# A minibinder against ferredoxin–NADP reductase

The target is ferredoxin–NADP reductase from Oenococcus oeni: MDNEIFDIAIIGAGPAGLFAQFYAGLRELKTALIEATPRIGGQITALYPEKTILDVAGFLGISGRDLVNELKLQTDLVDSKTFLNSEVTNLKKIASHFEIEINHHASFLAKSVIIASGNGSFSPRKIDVPGSSEAEQSGMLTYLLPGLSEVADKDFAVVGGGNTAVDYAVELIDHDCHVSLIHRRDNFRAMESSVTKLKNSRRTNFLTPMKITGLSPKKEKLEIELQSVPDGAVKRVSVDRLIGGFGFTASSRTINQWEEFPEQFNQGFLTNEAQMTSIAGIFAIGDASIYPGKSDLIATAFGEAPTAINQAVNYFDPDRGGPQHSTSLNKKEVFKHDRIKSRYNS

The starting binder has 81 residues: SEKVTIRIEGDSPEALEKALYEILERALELGGEVYIEWEGNELWIEVEGLPKEALERIKELAEKIARETGVKVKIRIKEEK

Modelled complex:
């Protein structure tokens, strides 16, 4: 990392950042996509993974999760690097490059920067009991649903009392799982229809009012120690996985501590029509940017990303020439994805 | 430290999402930490890590959104140790 010089560093792996990474790859640029959290997808993955989005061109309705999956398939087609768990803690101009500091100690160089991080980062709220770290490291404790194609007849526990936990439980029983639903109260604060569906299912076991007091990963199963809230009685259950459904925490980034900190207005970085900020070579797209007439839509961000990439090239390499016409993509021998290959097979 | 707890209920998912977005943006602008959960038809928001004056500004924003959109809000500012 410390020895690499990238053409473009893209900060934030929401939909805007993911599309910018893909488009930069089509321009054959060396890019780094930098994300502070453990996952791509940004606000969509954290808050709205199952919501149907109607206003993304080319899709007759698409869930937030499926949109992020399609964007990931695009980024997998190009030679680019993604750095997760990597908070940009400082941005500094050094000669003709920008030095990007990661997690207060590591750094690398880029010729230009695109800020695509929106207003903050989203992390699931986590359980903290004896054994929870080990359970998470083993993969038996998670905070998001797994891929659902191969989960039938597995035993899940879901812990929480709101829509997040109840929606996870509903999705699991719809895929033929057995679900133990754990909550410290008998009442769930979730959609009444979803709670009723769980109560009517033979696949649901309600473990309420109970709290988790410990986790012990074993060879094939996770042992969950429970304590009855009214009387303190201890119970143990064994499951394939535990999923925490406690909602999400959002927090501000440390962006205001950067040495190169572009001018802001109303929480967004002011940009011109080139998506350039007040600092030459630093661009902003998506919810990170603001300009007259801005609409805060994914569709708008998808238009902003190619503009920012092409204008970044004009900034650091003005002799490179303009973007290639999209119909020449089928001549790129590096694209080997079966879906693309079968469409162009003659 | 203190926190503000905001529960927002309404008949319009679009109004609830707008309220979430506006409160989240303002709380993050002020440097706060925000917990978010959907509880049935209610949006549960807790904001912490801010001085009392900033929490009062978040409360005032939530009350303004309620007037403008017709969503119902229940707001508490609570000291937490």
């Amino acid at each position: 990392m410390d020895n690499e010089i990238f053409d473009i560093a893209i900060i934030g792996a929401g939909p805007a950042g993911l599309f910018a990474q893909f488009y930069a790859g089509l321009r054959e640029l060396k890019t780094a996509l930098i994300e502070a959290t453990p996952r791509i997808g940004g606000q969509i993955t954290a808050l709205y993974p199952e919501k149907t989005i109607l206003d993304v061109a080319g899709f007759l309705g698409i869930s937030g999760r499926d949109l992020v999956n399609e964007l990931k398939l695009q980024t997998d087609l190009v030679d680019s690097k993604t750095f997760l768990n990597s908070e940009v803690t400082n941005l500094k101009k050094i000669a003709s490059h920008f030095e990007i500091e990661i997690n207060h100690h590591a750094s690398f160089l880029a010729k230009s920067v695109i800020i695509a991080s929106g207003n903050g980062s989203f992390s699931p709220r986590k359980i903290d009991v004896p054994g929870s770290s080990e359970a998470e490291q083993s993969g038996m404790l998670t905070y998001l649903l797994p891929g659902l194609s191969e989960v039938a007849d597995k035993d899940f526990a879901v812990v929480g009392g709101g829509n997040t936990a109840v929606d996870y439980a509903v999705e699991l029983i719809d895929h033929d799982c057995h679900v133990s639903l754990i909550h410290r109260r008998d009442n769930f604060r979730a959609m009444e229809s979803s709670v009723t569906k769980l109560k009517n299912s033979r696949r649901t076991n309600f473990l309420t009012p109970m709290k988790i007091t410990g986790l012990s990963p074993k060879k094939e199963k996770l042992e969950i120690e429970l304590q009855s809230v009214p009387d303190g009685a201890v119970k143990r259950v064994s499951v394939d996985r535990l999923i925490g459904g406690f909602g999400f925490t959002a927090s501000s980034r440390t962006i205001n501590q950067w040495e190169e900190f572009p001018e802001q207005f109303n929480q967004g970085f002011l940009t011109n029509e080139a998506q350039m900020t007040s600092i030459a070579g630093i661009f902003a797209i998506g919810d990170a940017s603001i300009y007259p007439g801005k609409s805060d839509l994914i569709a708008t961000a998808f238009g902003e990303a190619p503009t920012a990439i092409n204008q970044a090239v004009n900034y650091f390499d003005p002799d490179r020439g303009g973007p290639q016409h999209s119909t020449s993509l089928n001549k790129k021998e590096v694209f080997k994805h079966d879906r693309i290959k079968s469409r162009y097979n003659s | 430290s203190e926190k503000v707890t905001i529960r927002i209920e309404g008949d319009s998912p679009e109004a609830l999402e707008k309220a979430l977005y506006e409160i989240l943006e303002r709380a993050l602008e002020l440097g706060g930490e925000v917990y978010i959960e959907w509880e049935g038809n209610e949006l549960w928001i807790e904001v912490e890590g801010l001085p009392k004056e900033a929490l009062e500004r978040i409360k005032e924003l939530a009350e303004k959104i309620a007037r403008e959109t017709g969503v119902k809000v229940k707001i508490r500012i609570k000291e937490e140790k």

The target site offers hydrophobic side chains (L47, Y48, F122, M191), a strand running from F248 to S251, polar groups (Q43, N163, Q267) and positive charges (K51, R125, R189, R253). Every structure and binding effect below comes from prediction, so each is a plausible guess and not a measurement.

## Helix 1 and the binder's sheet

Variant 1 combines L24Y in the binder's helix 1 with W44T in strand 3. The starting design cannot be placed reliably on the target, so none of its residues has contacts we can assign. Against the start, the predicted result is equally poor. A larger side chain on the helix and a smaller one on the sheet leave the placement unresolved, and both are dropped.

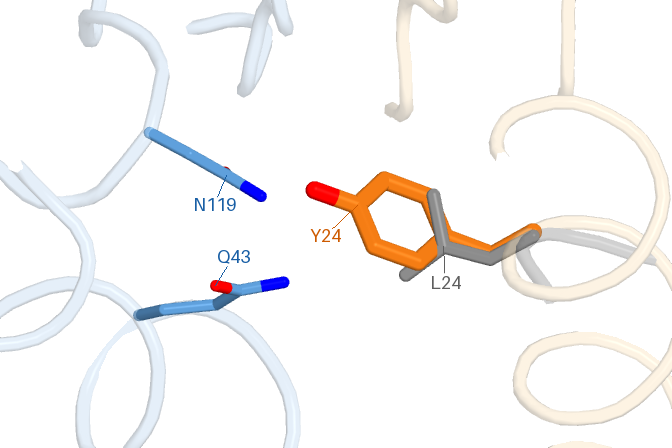
L24Y near target Q43 and N119, with the old binder laid onto the new pose, the old side chain gray, the new one orange and target residues blue. The close-ups each come from a single predicted structure, whose polar contacts are dashed; only those that persist from model to model count as bonds in the text.

Variant 2 pairs W44T with Y21L in helix 1, again with no known contacts to lose. Predicted binding stays as poor as at the start. Removing these two aromatic rings yields no dependable binding mode, and the start remains our reference.

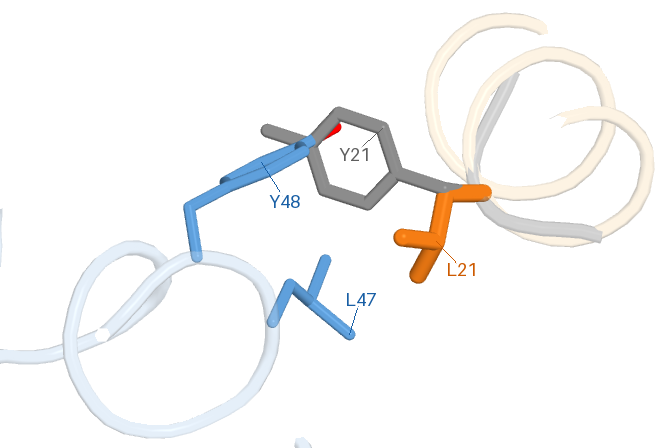
Y21L near target L47 and Y48, with the old binder overlaid on the new pose.

Variant 3 joins W44T to W38F, which trims an aromatic side chain in strand 2. With these in place, the binder is predicted to roughly match the start. Its position is still uncertain, and the pair is set aside.

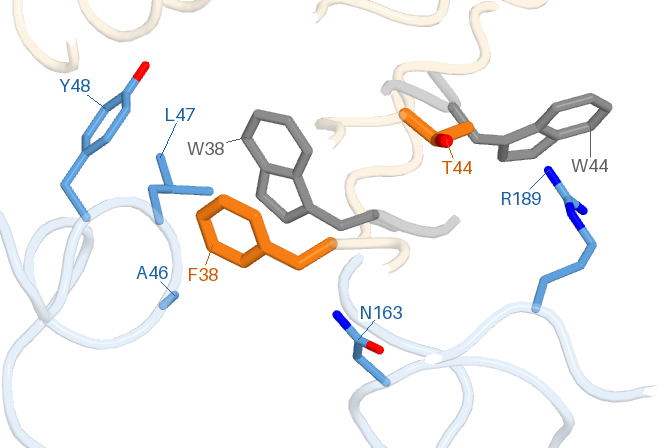
W38F and W44T with target A46, L47, Y48, N163 and R189.

Variant 4 makes I36F and E37R in strand 2 and N41M in the following loop. The set has a neutral influence on predicted binding, which remains poor. There are no trustworthy contacts to interpret, and we keep the start.

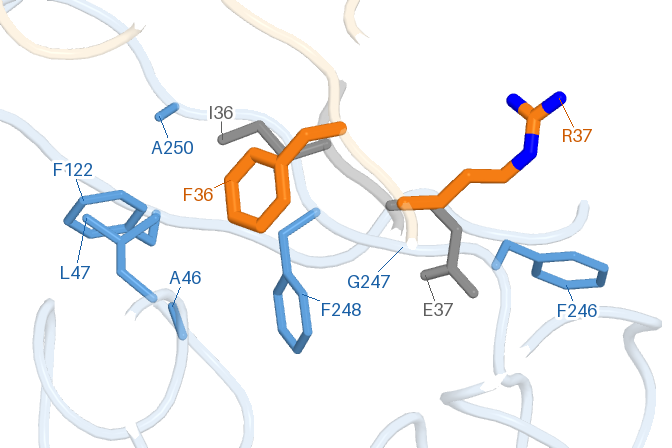
I36F and E37R with target residues including L47, F122, G247 and F248.

Variant 5 combines E29Y in helix 1 with I36F and W38F. When these are modeled, the complex is greatly stabilized, and this becomes the best design so far. Binder F36 lies against target L47, F122 and F248, and its backbone hydrogen-bonds to that of F248. Binder F38 contacts target Y48 and N163, with a similar main-chain bond to N163. Binder Y29 rests on target Q267 and makes a backbone hydrogen bond to it.

The likely picture is that strand 2 pairs with the target's strand while phenyl rings cover the hydrophobic patch alongside. No single mutation can take the credit: E29Y is not tested alone, and each phenylalanine has already appeared, in other company, without benefit.

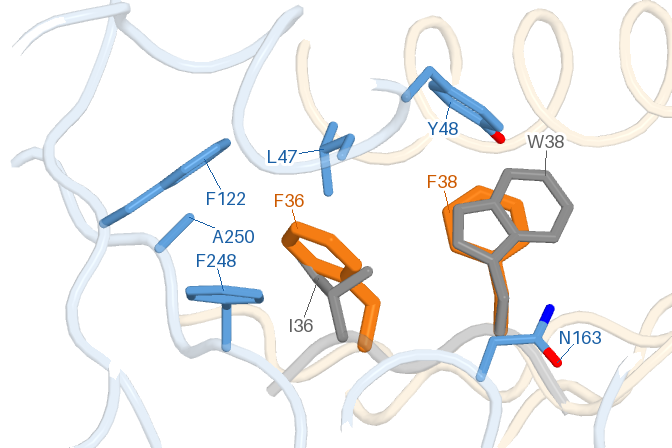
I36F and W38F with target L47, Y48, F122, N163, F248 and A250.

## Around the hydrophobic patch

Variant 6 makes Y21W and W44Y. Binder Y21 only grazes target L47 and Y48, and W44 has no persistent target contact. Compared with the best design so far, the prediction is better, and both mutations are carried forward. W21 now leans on target Q43 and hydrogen-bonds to Y48, while binder Y44 has no regular partner on the target. The larger indole may reach the surface more easily, but Y44 could also help through the binder's own fold.

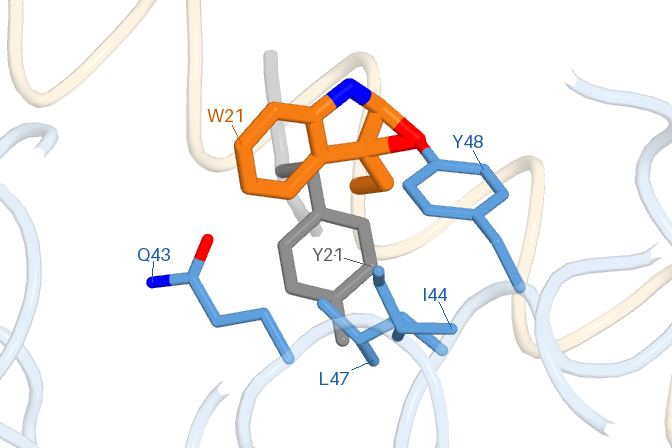
Y21W with target Q43, I44, L47 and Y48.

Variant 7 examines F36V and N41W. In the best design so far, F36 touches target F122 and F248, and binder N41 touches target M191. Predicted binding is diminished, so the pair is dropped. V36 keeps the backbone bond and packing with F248 but loses F122, while W41 still meets M191. Elsewhere, binder L24 also loses F122, L28 and Y35 give up contacts, and P13 and L16 reach target Y48. Valine is probably too short to cover the patch, although the bulky W41 may share the blame.

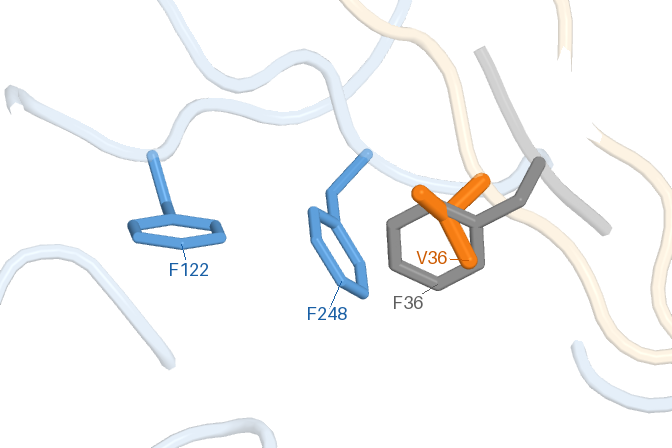
F36V with target F122 and F248.

## Helix 1 and the edges of the interface

Variant 8 is E25M, at a helix position with no lasting target contact. With methionine in place, the modeled binder appears to match the best design so far, and the mutation is not kept. M25 does not engage the target either, which probably explains the result despite small contact shifts elsewhere.

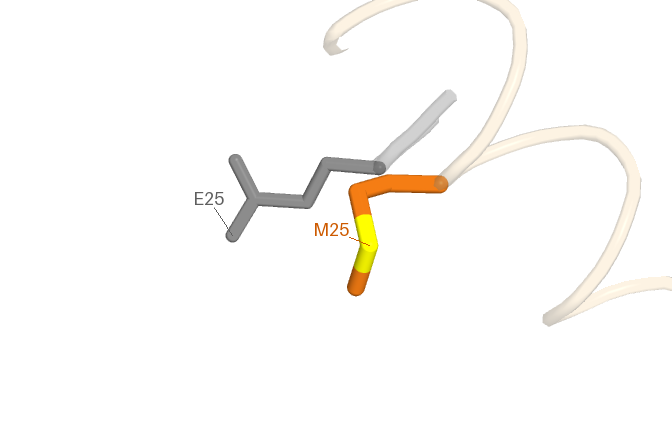
E25M, with no target residue close enough to be drawn.

Variant 9 makes W21R and L24V. Binder W21 contacts target Q43 and Y48, and binder L24 sits against target F122. The pair has a roughly neutral influence on predicted binding and is not adopted. R21 merely brushes target Q43 and Q267, and V24 hardly reaches F122 and A250. New packing of binder L28 on target S252 and binder Y35 on target T249 may compensate, or the lost contacts may matter little.

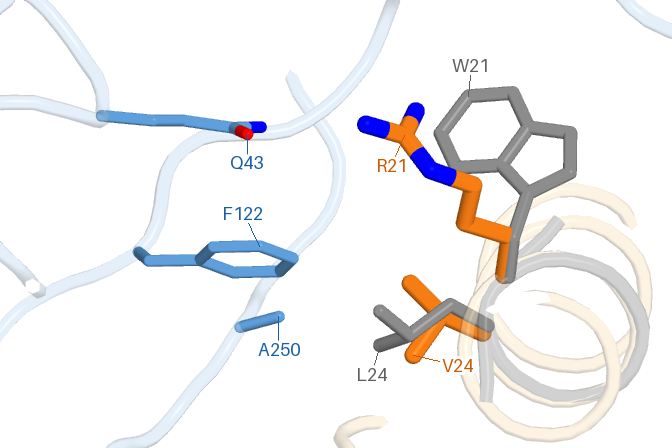
W21R and L24V near target Q43, F122 and A250, with the old binder overlaid on the new pose.

Variant 10 combines E25R with A54V in helix 2, and neither old residue touches the target consistently. When the pair is modeled, the complex is slightly stabilized, and it becomes the best design so far. R25 makes a backbone hydrogen bond to target Q267, while V54 finds no steady partner. Binder Y35 shifts its hydrogen bond from the backbone of target F246 to that of G247. The gain may reflect a small adjustment in seating, and we cannot assign it to either mutation.

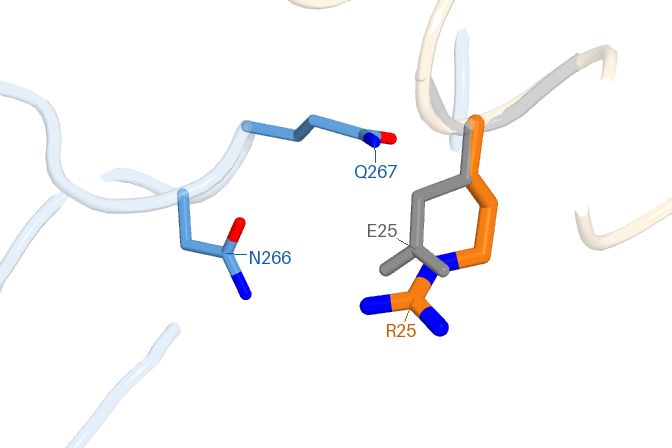
E25R near target N266 and Q267, with the old binder overlaid on the new pose.

Variant 11 is E33W, replacing a strand 2 glutamate that forms a salt bridge with target R253. Relative to the best design so far, the prediction is about equivalent, so E33 stays. W33 lies against target S251, and hydrogen bonds register from binder W21 to target Y48 and from binder L28 to target Q267. These may offset the salt bridge, which could be worth little if exposed to water.

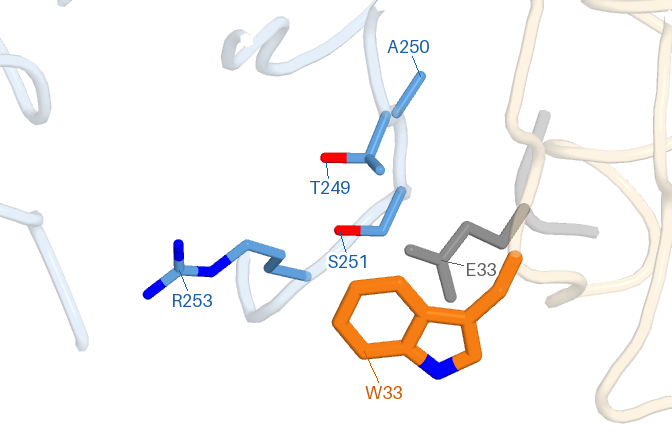
E33W with target T249, A250, S251 and R253.

Variant 12 examines W21R alone. In the best design so far, W21 rests on target Q43, L47 and F122. Predicted binding is essentially unaffected, and W21 is retained. R21 holds no steady target contact, so the contacts do not explain the tie. The indole seems dispensable here, which cautions us against crediting it with the gain in variant 6.

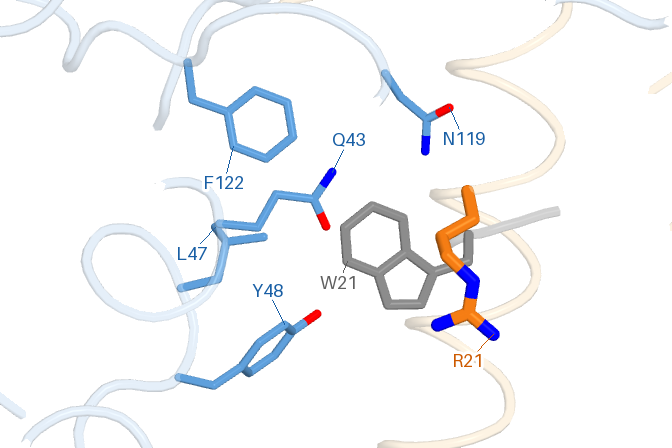
W21R with target Q43, L47, Y48, N119 and F122.

Variant 13 makes W21R, R25F and L28V. Beforehand, W21 has the packing just described, R25 has its backbone bond to target Q267, and L28 touches target A250 and S251 with a backbone bond to S252. With all three in place, the binder is predicted to match the best design so far, which stands.

R21 now contacts target N119 and forms a salt bridge with D287. F25 lies on target Q264 and Q267, and V28 on A250 through S252 and I255. However, binder L24, Y29 and Y35 lose packing, and binder E17 approaches the like-charged D287. Gains and losses plausibly cancel.

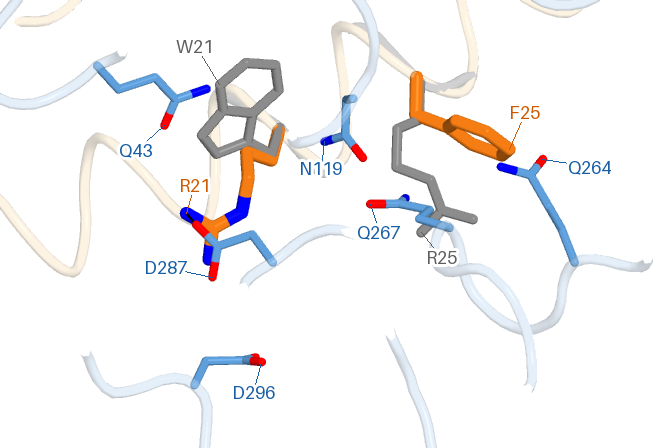
W21R and R25F near target residues including N119, Q264, Q267 and D287, with the old binder overlaid on the new pose.

Variant 14 is G10A, at a binder loop position with no sustained target contact. The mutation has a neutral influence on predicted binding and is not kept. A10 also stays clear of the target, consistent with a methyl group mattering little here. Meanwhile, binder W21 loses target Q43 and L47, and binder L28 and Y29 reach target N256 and F261, respectively.

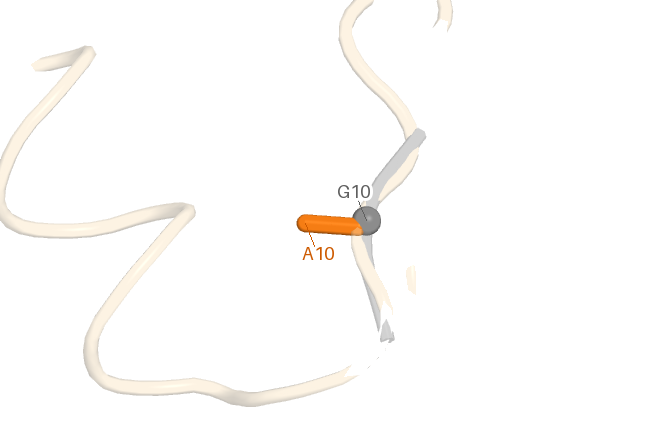
G10A, with the old binder overlaid on the new pose and no target residue close enough to be drawn.

## The interface as a whole

The best design overall is variant 10, carrying Y21W, E25R, E29Y, I36F, W38F, W44Y and A54V. It is predicted to bind far better than the start, with moderate confidence in the interface.

Its sequence is: SEKVTIRIEGDSPEALEKALWEILRRALYLGGEVYFEFEGNELYIEVEGLPKEVLERIKELAEKIARETGVKVKIRIKEEK

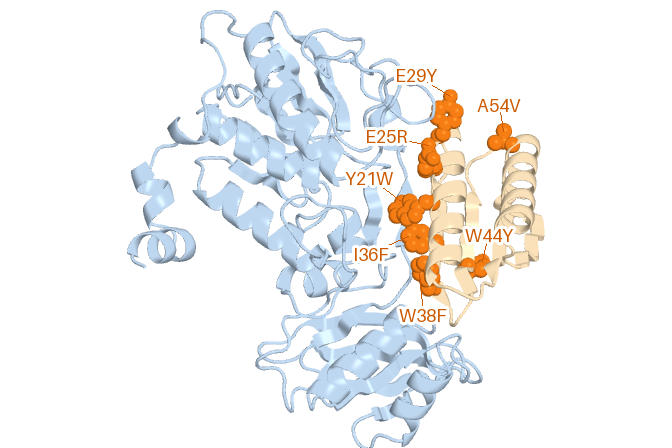
The whole final complex, with the target pale blue, the binder pale orange and side chains that differ from the start as orange spheres.

The predictions favor a binder strand whose backbone bonds to the target's: V34 to A250, F36 to F248 and F38 to N163. They favor phenylalanine at binder position 36, over target L47, F122 and F248, together with phenylalanine at 38 against target N163 and tyrosine at 29 against target Q267, though these are supported only as a set. Binder Y35 adds packing against target R125, G247 and F248.

Around this center, binder E17, E33, E39 and E46 pair with target K51, R253, R189 and R125, respectively. Acidic side chains therefore look suitable, although the only one tested, E33, is replaceable. Binder helix positions 21, 24, 25 and 28 tolerate the alternatives tried once the binder is seated. The change the predictions disfavor is shrinking position 36 while adding bulk at 41, so the cautious course is to preserve the strand and its aromatic side chains and explore along the helix.